# A nanobody against a DUF2188 domain-containing protein

The target was a DUF2188 domain-containing protein from Gammaproteobacteria, with this sequence: MSVIMKCTTKARIRILKGGWQVAEDDDESKYVKNLAVNLSIVGNEKNGYHLLMEPEGCFVADSHYESIAEAKEDASDSLGVKDSDWV

The starting binder was a 116-residue nanobody (VHH): QVQLVESGGGLVQPRGSLRLSCAASGFTVLEANMSWYRQAPGKEREMVSTIIKGKNQSNYSDSVKGRFTISRDNAKNTVYLHMNSLKPEDTAVYYCNADGDDFDPWGQGTQVTVSS

In silico complex, binder last:
């Protein structure tokens, strides 16, 4: 799939047994790490778009959307990524 | 009783496709992180894919990203692993797992063999 845009941010990531998630603000577990997260939006209008999120050393997360706007909204809600961060 | 039953394994040609099913009983698949793991003979069990409880997020290992898709059918209480572009290296027993607080039930596994 073609890469449409990319960005990188830092986030507090909670490590799970079989994956990861963004840590809650008050999560003080030793399983929370502050990691660089690589993001990309890939795909096309025919097949839809994928938001890919990959914290360093973690599994890649893949979420499917019908529009780039929805993928960007997820990145903003999850990681605080702004529209101007994408390249 | 909490139970996971895998099905859909078999013998497939390289570059072929296969869909695995994991039927859950005793809990709903929406209530857990649902995962596929695999184990080849003489190797450690490794994570393949996980669908995260309560999120539109599925995690994939580097070895399968872009080729495999995990999905969930709430009405059938079943999780699927859609495997495409299969390679001999994907040959393994595939296990379904649900991540519960103090226990992590496993299915008995289903064999996938990709001919070389």
């Amino acid at each position: 799939m073609s890469v449409i845009m990319k960005c990188t941010t830092k986030a507090r990531i909670r490590i799970l047994k079989g994956g990861w998630q963004v840590a809650e603000d008050d999560d003080e577990s030793k399983y929370v790490k502050n990691l660089a997260v690589n993001l990309s939006i890939v795909g096309n209008e025919k097949n839809g778009y994928h938001l890919l999120m990959e914290p360093e050393g973690c599994f890649v997360a893949d979420s499917h959307y019908e529009s780039i706007a929805e993928a960007k909204e997820d990145a903003s809600d999850s990681l605080g990524v702004k529209d101007s961060d994408w390249v | 009783q909490v139970q996971l039953v895998e099905s859909g394994g078999g013998l497939v040609q390289p570059r072929g496709s296969l869909r695995l099913s994991c039927a859950a009983s005793g809990f709903t698949v929406l209530e857990a992180n649902m995962s596929w793991y695999r184990q080849a003979p003489g190797k450690e069990r490794e994570m393949v894919s996980t669908i995260i409880k309560g999120k539109n997020q599925s995690n994939y290992s580097d070895s399968v990203k872009g080729r495999f898709t995990i999905s969930r059918d709430n009405a059938k209480n079943t999780v699927y692993l859609h495997m495409n572009s299969l390679k001999p290296e994907d040959t393994a027993v595939y296990y379904c797992n649900a991540d519960g607080d103090d226990f992590d039930p496993w299915g008995q596994g289903t064999q996938v063999t990709v001919s070389s």

The site on the target had two main parts. One was the loop from Leu16 to Gly19, running into a strand from Trp20 to Val22. The other was the loop residue Phe59 and the strand from Val60 to Ser63, with Glu54 nearby. The nanobody met them with CDR2, adjoining framework residues and part of CDR3. Residues are numbered sequentially along each chain, not by an antibody scheme, and every substitution was made in the binder.

All structures and effects described here came from computation, and none was measured in the laboratory. Each mutant was compared with the parent sequence, meaning the best design up to that point.

## CDR2 between the two parts of the site

The first mutant, N59I, replaced a CDR2 asparagine that lay against target Gly19. Predicted affinity increased, and this became the parent sequence. Ile59 kept the Gly19 contact and also reached target Trp20, Phe59 and Ala61. Elsewhere, binder Tyr37 gained a hydrogen bond to the backbone of target Lys17 and binder Asp62 settled against target Phe59, while binder Gln57 lost its hydrogen bond to the target's Trp20 backbone. A nonpolar side chain that spanned both parts of the site probably outweighed that loss.

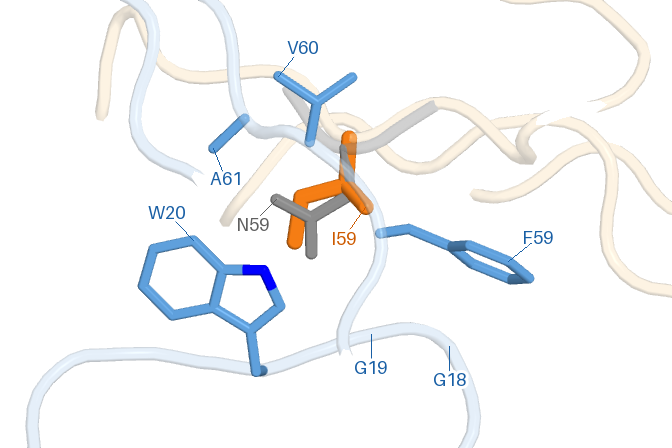
N59I beside target Gly19, Trp20, Phe59 and Ala61, with the old side chain in gray, the new one in orange and target residues in blue. Here and below, any dashes link polar atoms that lie close in one sampled model; some don't hold up in repeat predictions, and the text doesn't count them.

## CDR3 and the Leu16 to Trp20 segment

Asp104, in the binder's CDR3, formed a salt bridge with target Lys17. With D104G, predicted affinity decreased sharply. Glycine made no stable contact with the target, and binder Asn97 also lost a hydrogen bond to Lys17. Removing the negative charge probably left the lysine without a good partner.

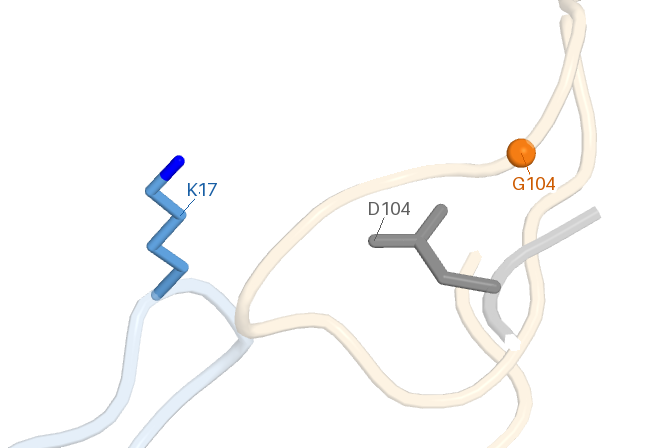
D104G shown with target Lys17.

D104A exchanged the same salt-bridging aspartate for alanine. The decrease in predicted affinity was again large, and the mutant could not be placed reliably on the target. Alanine restrains the backbone more than glycine does, so the shared result pointed to the missing carboxylate more than to a floppy loop.

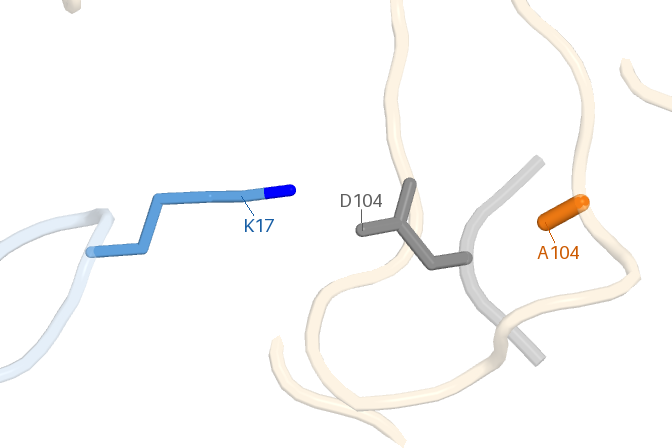
D104A, laid onto the parent's pose, shown with target Lys17.

In CDR2, Ile52 only grazed target Trp20. The I52Y substitution brought a steep decrease in predicted affinity, with no dependable binding mode. A light contact does not guarantee spare room, and the aromatic ring may have crowded the target or the binder's own loop.

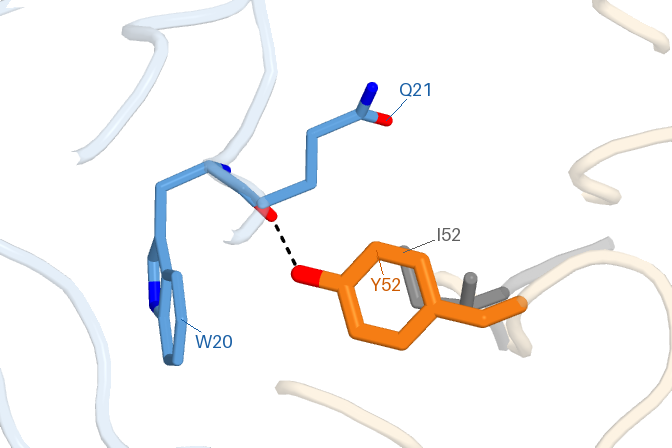
I52Y shown with target Trp20 and Gln21.

D99R reversed the charge of a CDR3 aspartate that had only marginal contact with target Lys17. Predicted affinity decreased greatly, and the model found no convincing arrangement of the complex. Electrostatic forces act beyond direct contact, so a positive charge near the lysine may have repelled it.

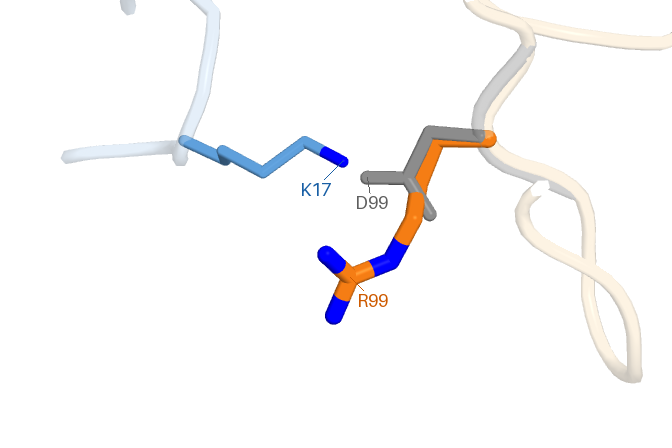
D99R, laid onto the parent's pose, shown with target Lys17.

Binder Thr50, in CDR2, hydrogen-bonded to the backbone of target Gly18. T50F caused a large decrease in predicted affinity. The phenylalanine rested against target Leu16 and Gly19, but the hydrogen bond was gone. Glycine leaves its backbone accessible to a short polar side chain, and the new packing apparently could not replace that close fit.

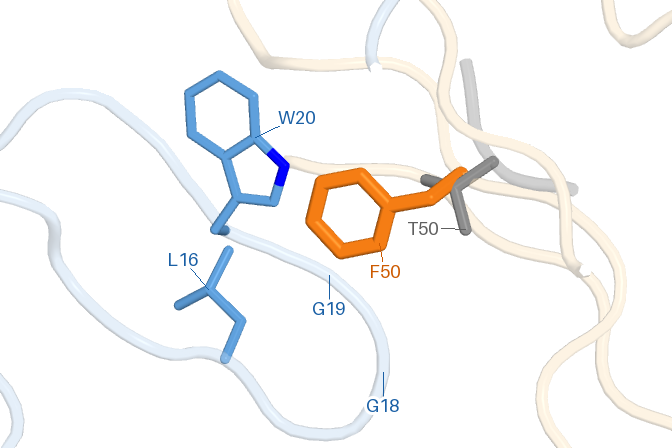
T50F shown with target Leu16, Gly18, Gly19 and Trp20.

## The patch around target Phe59 and Ala61

I59S put serine in place of the binder isoleucine that packed against target Gly19, Trp20, Phe59 and Ala61. Predicted affinity decreased markedly. Serine only brushed the patch, and the side effects of N59I were reversed: the binder regained its Gln57 hydrogen bond but lost the Tyr37 bond and the packing of Asp62. Serine was probably too small and polar to fill the space.

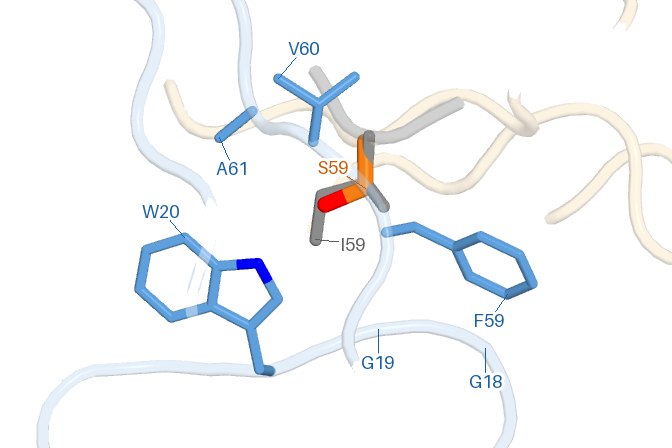
I59S shown with target Gly19, Trp20, Phe59 and Ala61.

I59R offered the same largely nonpolar patch an arginine instead of Ile59. A large decrease in predicted affinity followed, and no trustworthy pose emerged. The long side chain may not have fitted, and burying its charge would have been costly.

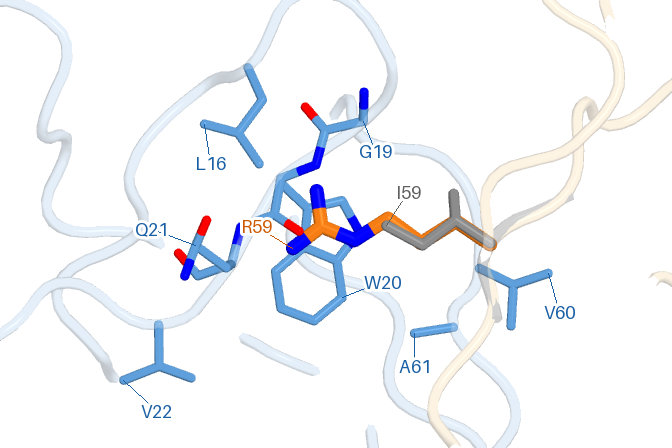
I59R, laid onto the parent's pose, shown with target Gly19, Trp20, Val22 and Ala61.

I59L swapped the isoleucine on that patch for its isomer, leucine. Here too predicted affinity decreased steeply and the binding mode was uncertain. The two residues have similar size and hydrophobicity, but isoleucine branches at the beta carbon and leucine one carbon farther out. Shape therefore seemed to matter, although there were no reliable contacts to show how.

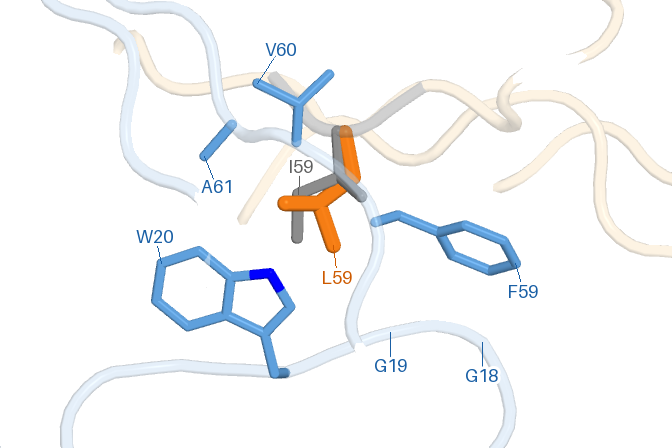
I59L shown with target Gly19, Trp20, Phe59 and Ala61.

## The margins of the site

I52G removed the binder side chain that lightly touched target Trp20. Predicted affinity decreased strongly, and the complex could not be modelled with confidence. So faint a contact hardly explained the result. Since both a larger and a smaller residue had fared poorly, Ile52 may have helped hold CDR2 in shape.

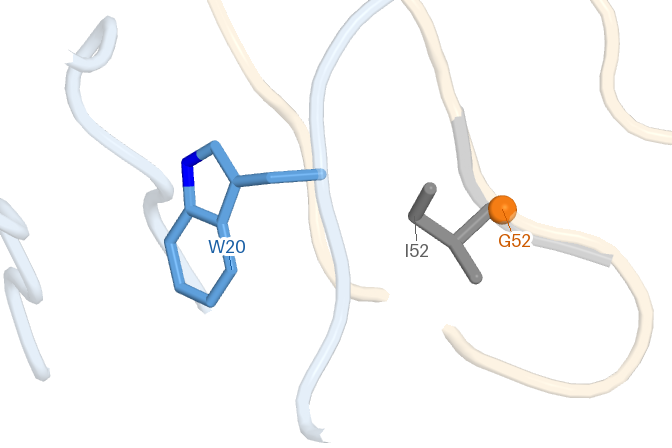
I52G, laid onto the parent's pose, shown with target Trp20.

In the parent sequence, binder Asn56 skimmed target Asp62, Ser63 and His64. For N56H, the decrease in predicted affinity was large, and no well-defined pose was found. The contacts gave no clear reason. Asparagine tolerates backbone angles that most residues disfavor, so an effect on the CDR2 turn was one possibility.

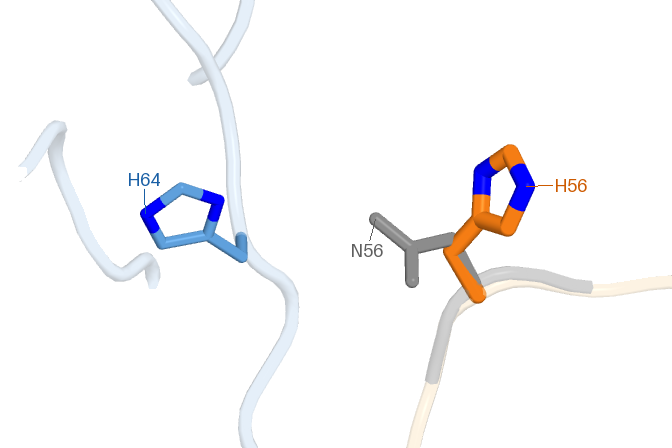
N56H, laid onto the parent's pose, shown with target His64.

D104W placed tryptophan where the binder's aspartate paired with target Lys17. Predicted affinity decreased by a wide margin, leaving the nanobody without a reliable position on the target. An aromatic ring can attract a lysine through a cation–π interaction, but here it did not appear to stand in for a negative charge.

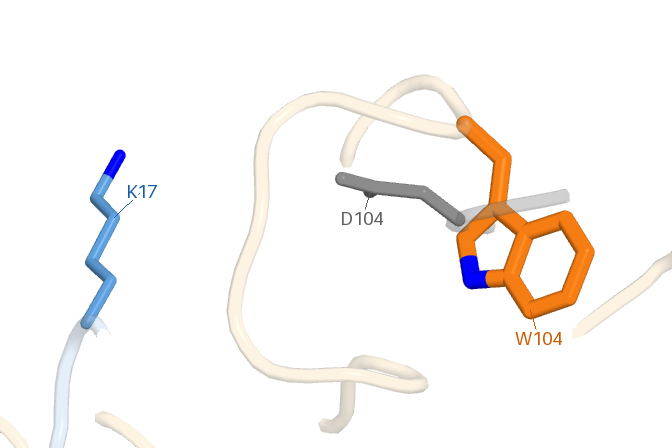
D104W shown with target Lys17.

## The CDR2 strand and neighboring contacts

Binder Ser58 made a backbone-to-backbone hydrogen bond with target Asp62. S58K increased predicted affinity and was carried forward, so the parent sequence now held both N59I and S58K. Lys58 kept the backbone bond, while neighboring Gln57 recovered its hydrogen bond to the backbone of target Trp20 and also packed against that residue. The lysine formed no salt bridge in the model. It may have helped by seating the strand better, or through longer-range attraction to an acidic part of the target.

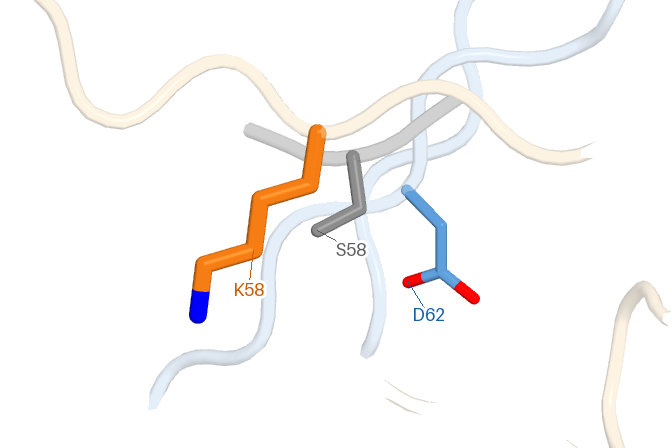
S58K shown with target Asp62.

Q57M replaced the binder glutamine that now both hydrogen-bonded to and lay against target Trp20. Predicted affinity decreased sharply. Methionine packed on target Trp20 and Ala61 but lacked the amide needed for the hydrogen bond, which was the likely cost. That bond may not have been the whole explanation, since N59I had improved on the start while losing it.

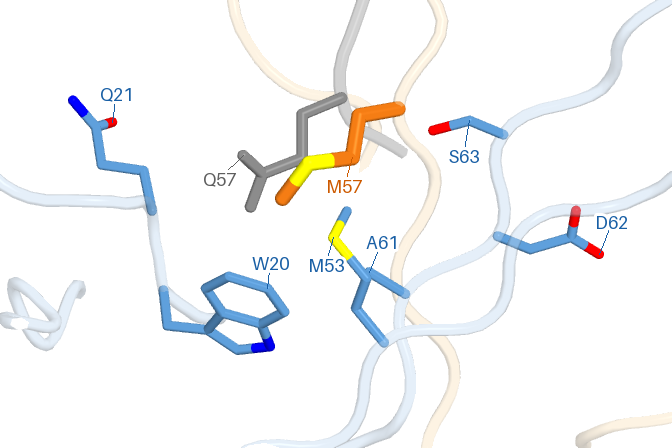
Q57M shown with target Trp20, Gln21, Ala61 and Asp62.

I59T substituted threonine for the isoleucine covering target Gly19, Trp20, Phe59 and Ala61. The result was a large decrease in predicted affinity. Threonine still packed on target Phe59 and Ala61 and hydrogen-bonded to the Gly18 backbone, and binder Tyr37 came to rest against target Lys17. However, binder Tyr60 lost its backbone bond to target Val60 and its packing on target Asp62, and binder Asp62 came off target Phe59. Beta branching alone was apparently insufficient, and the smaller polar residue seemed to disturb the pairing of the strands.

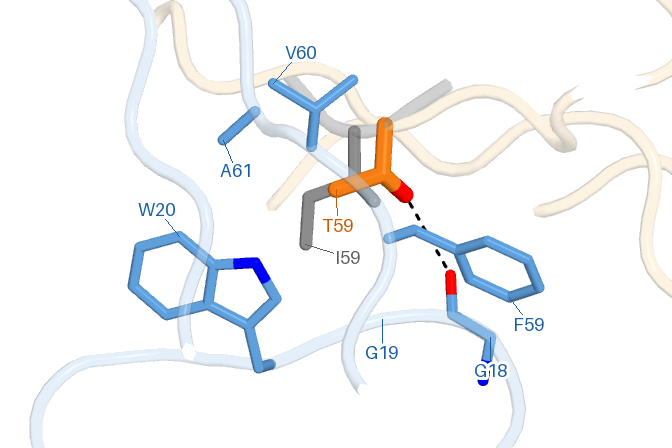
I59T shown with target Gly18, Gly19, Trp20, Phe59, Val60 and Ala61.

In this parent, binder Ile52 made glancing contact with target Leu16, Trp20 and Gln21. With I52N, predicted affinity decreased clearly, though not drastically. Asn52 formed a hydrogen bond to the target's Trp20 backbone, but binder Gln57 lost both its bond and its packing there, and binder Tyr60 no longer packed on target Asp62. The new hydrogen bond seems to have displaced an existing one, so it added little while packing suffered.

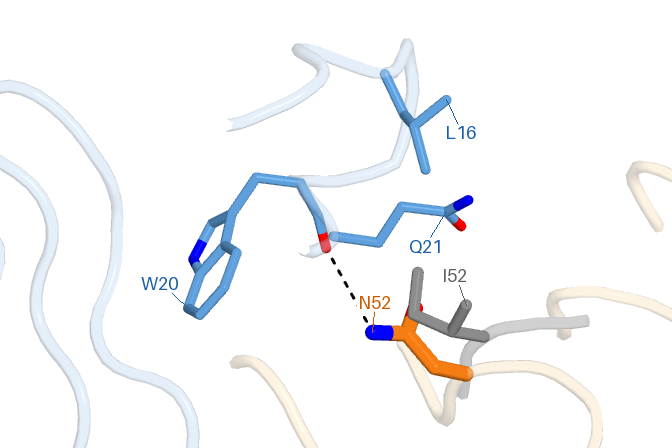
I52N shown with target Leu16, Trp20 and Gln21.

D104E lengthened the binder's salt-bridge partner for target Lys17 by one methylene group. Predicted affinity was essentially unchanged, and the parent sequence was kept. Glu104 made only slight contact with the lysine, yet it was tolerated where glycine, alanine and tryptophan had not been. This suggested that a nearby negative charge mattered more than the exact geometry of the salt bridge.

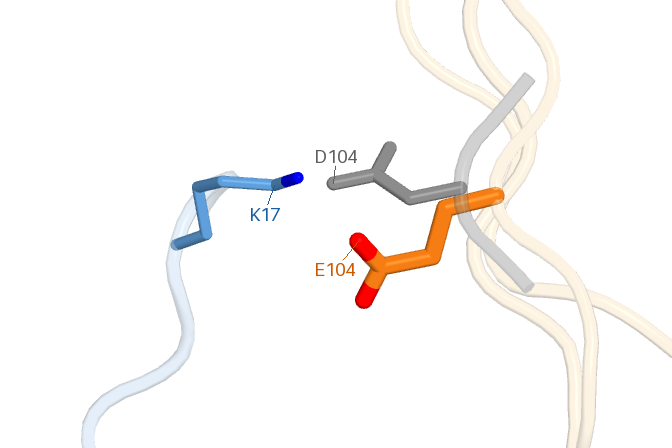
D104E shown with target Lys17.

## The interface as a whole

The best design combined N59I and S58K. Its predicted affinity was far higher than that of the starting nanobody, and its interface was modelled with confidence.

Its sequence was: QVQLVESGGGLVQPRGSLRLSCAASGFTVLEANMSWYRQAPGKEREMVSTIIKGKNQKIYSDSVKGRFTISRDNAKNTVYLHMNSLKPEDTAVYYCNADGDDFDPWGQGTQVTVSS

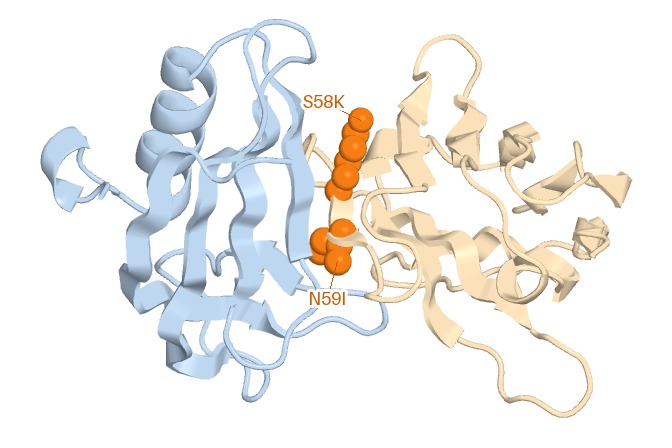
The whole final complex, with the target in pale blue, the binder in pale orange and the side chains that differ from the start as orange spheres.

The predictions favored a binder that paired its backbone with the target's strand, as Lys58 did with target Asp62 and Tyr60 with target Val60. Between these, position 59 needed isoleucine's nonpolar, beta-branched shape to cover target Gly19, Trp20, Phe59 and Ala61, and lysine was preferred to serine at position 58. Binder Met47, Ser61, Asp62 and Lys65 added packing around target Phe59 and Val60, although none was varied. Binder Asp62 also remained close to the like charge of target Glu54.

The other part of the site favored polar partners: Thr50 for the backbone of target Gly18, Gln57 for the backbone of target Trp20, and an acidic residue at binder position 104 for target Lys17, which binder Asn97 also hydrogen-bonded. The predictions argued against removing that acidic charge, placing a positive one at binder position 99, or trading the hydrogen bonds at positions 50 and 57 for hydrophobic bulk. They also favored keeping binder Ile52 and Asn56, which made little contact with the target but tolerated none of the substitutions tried.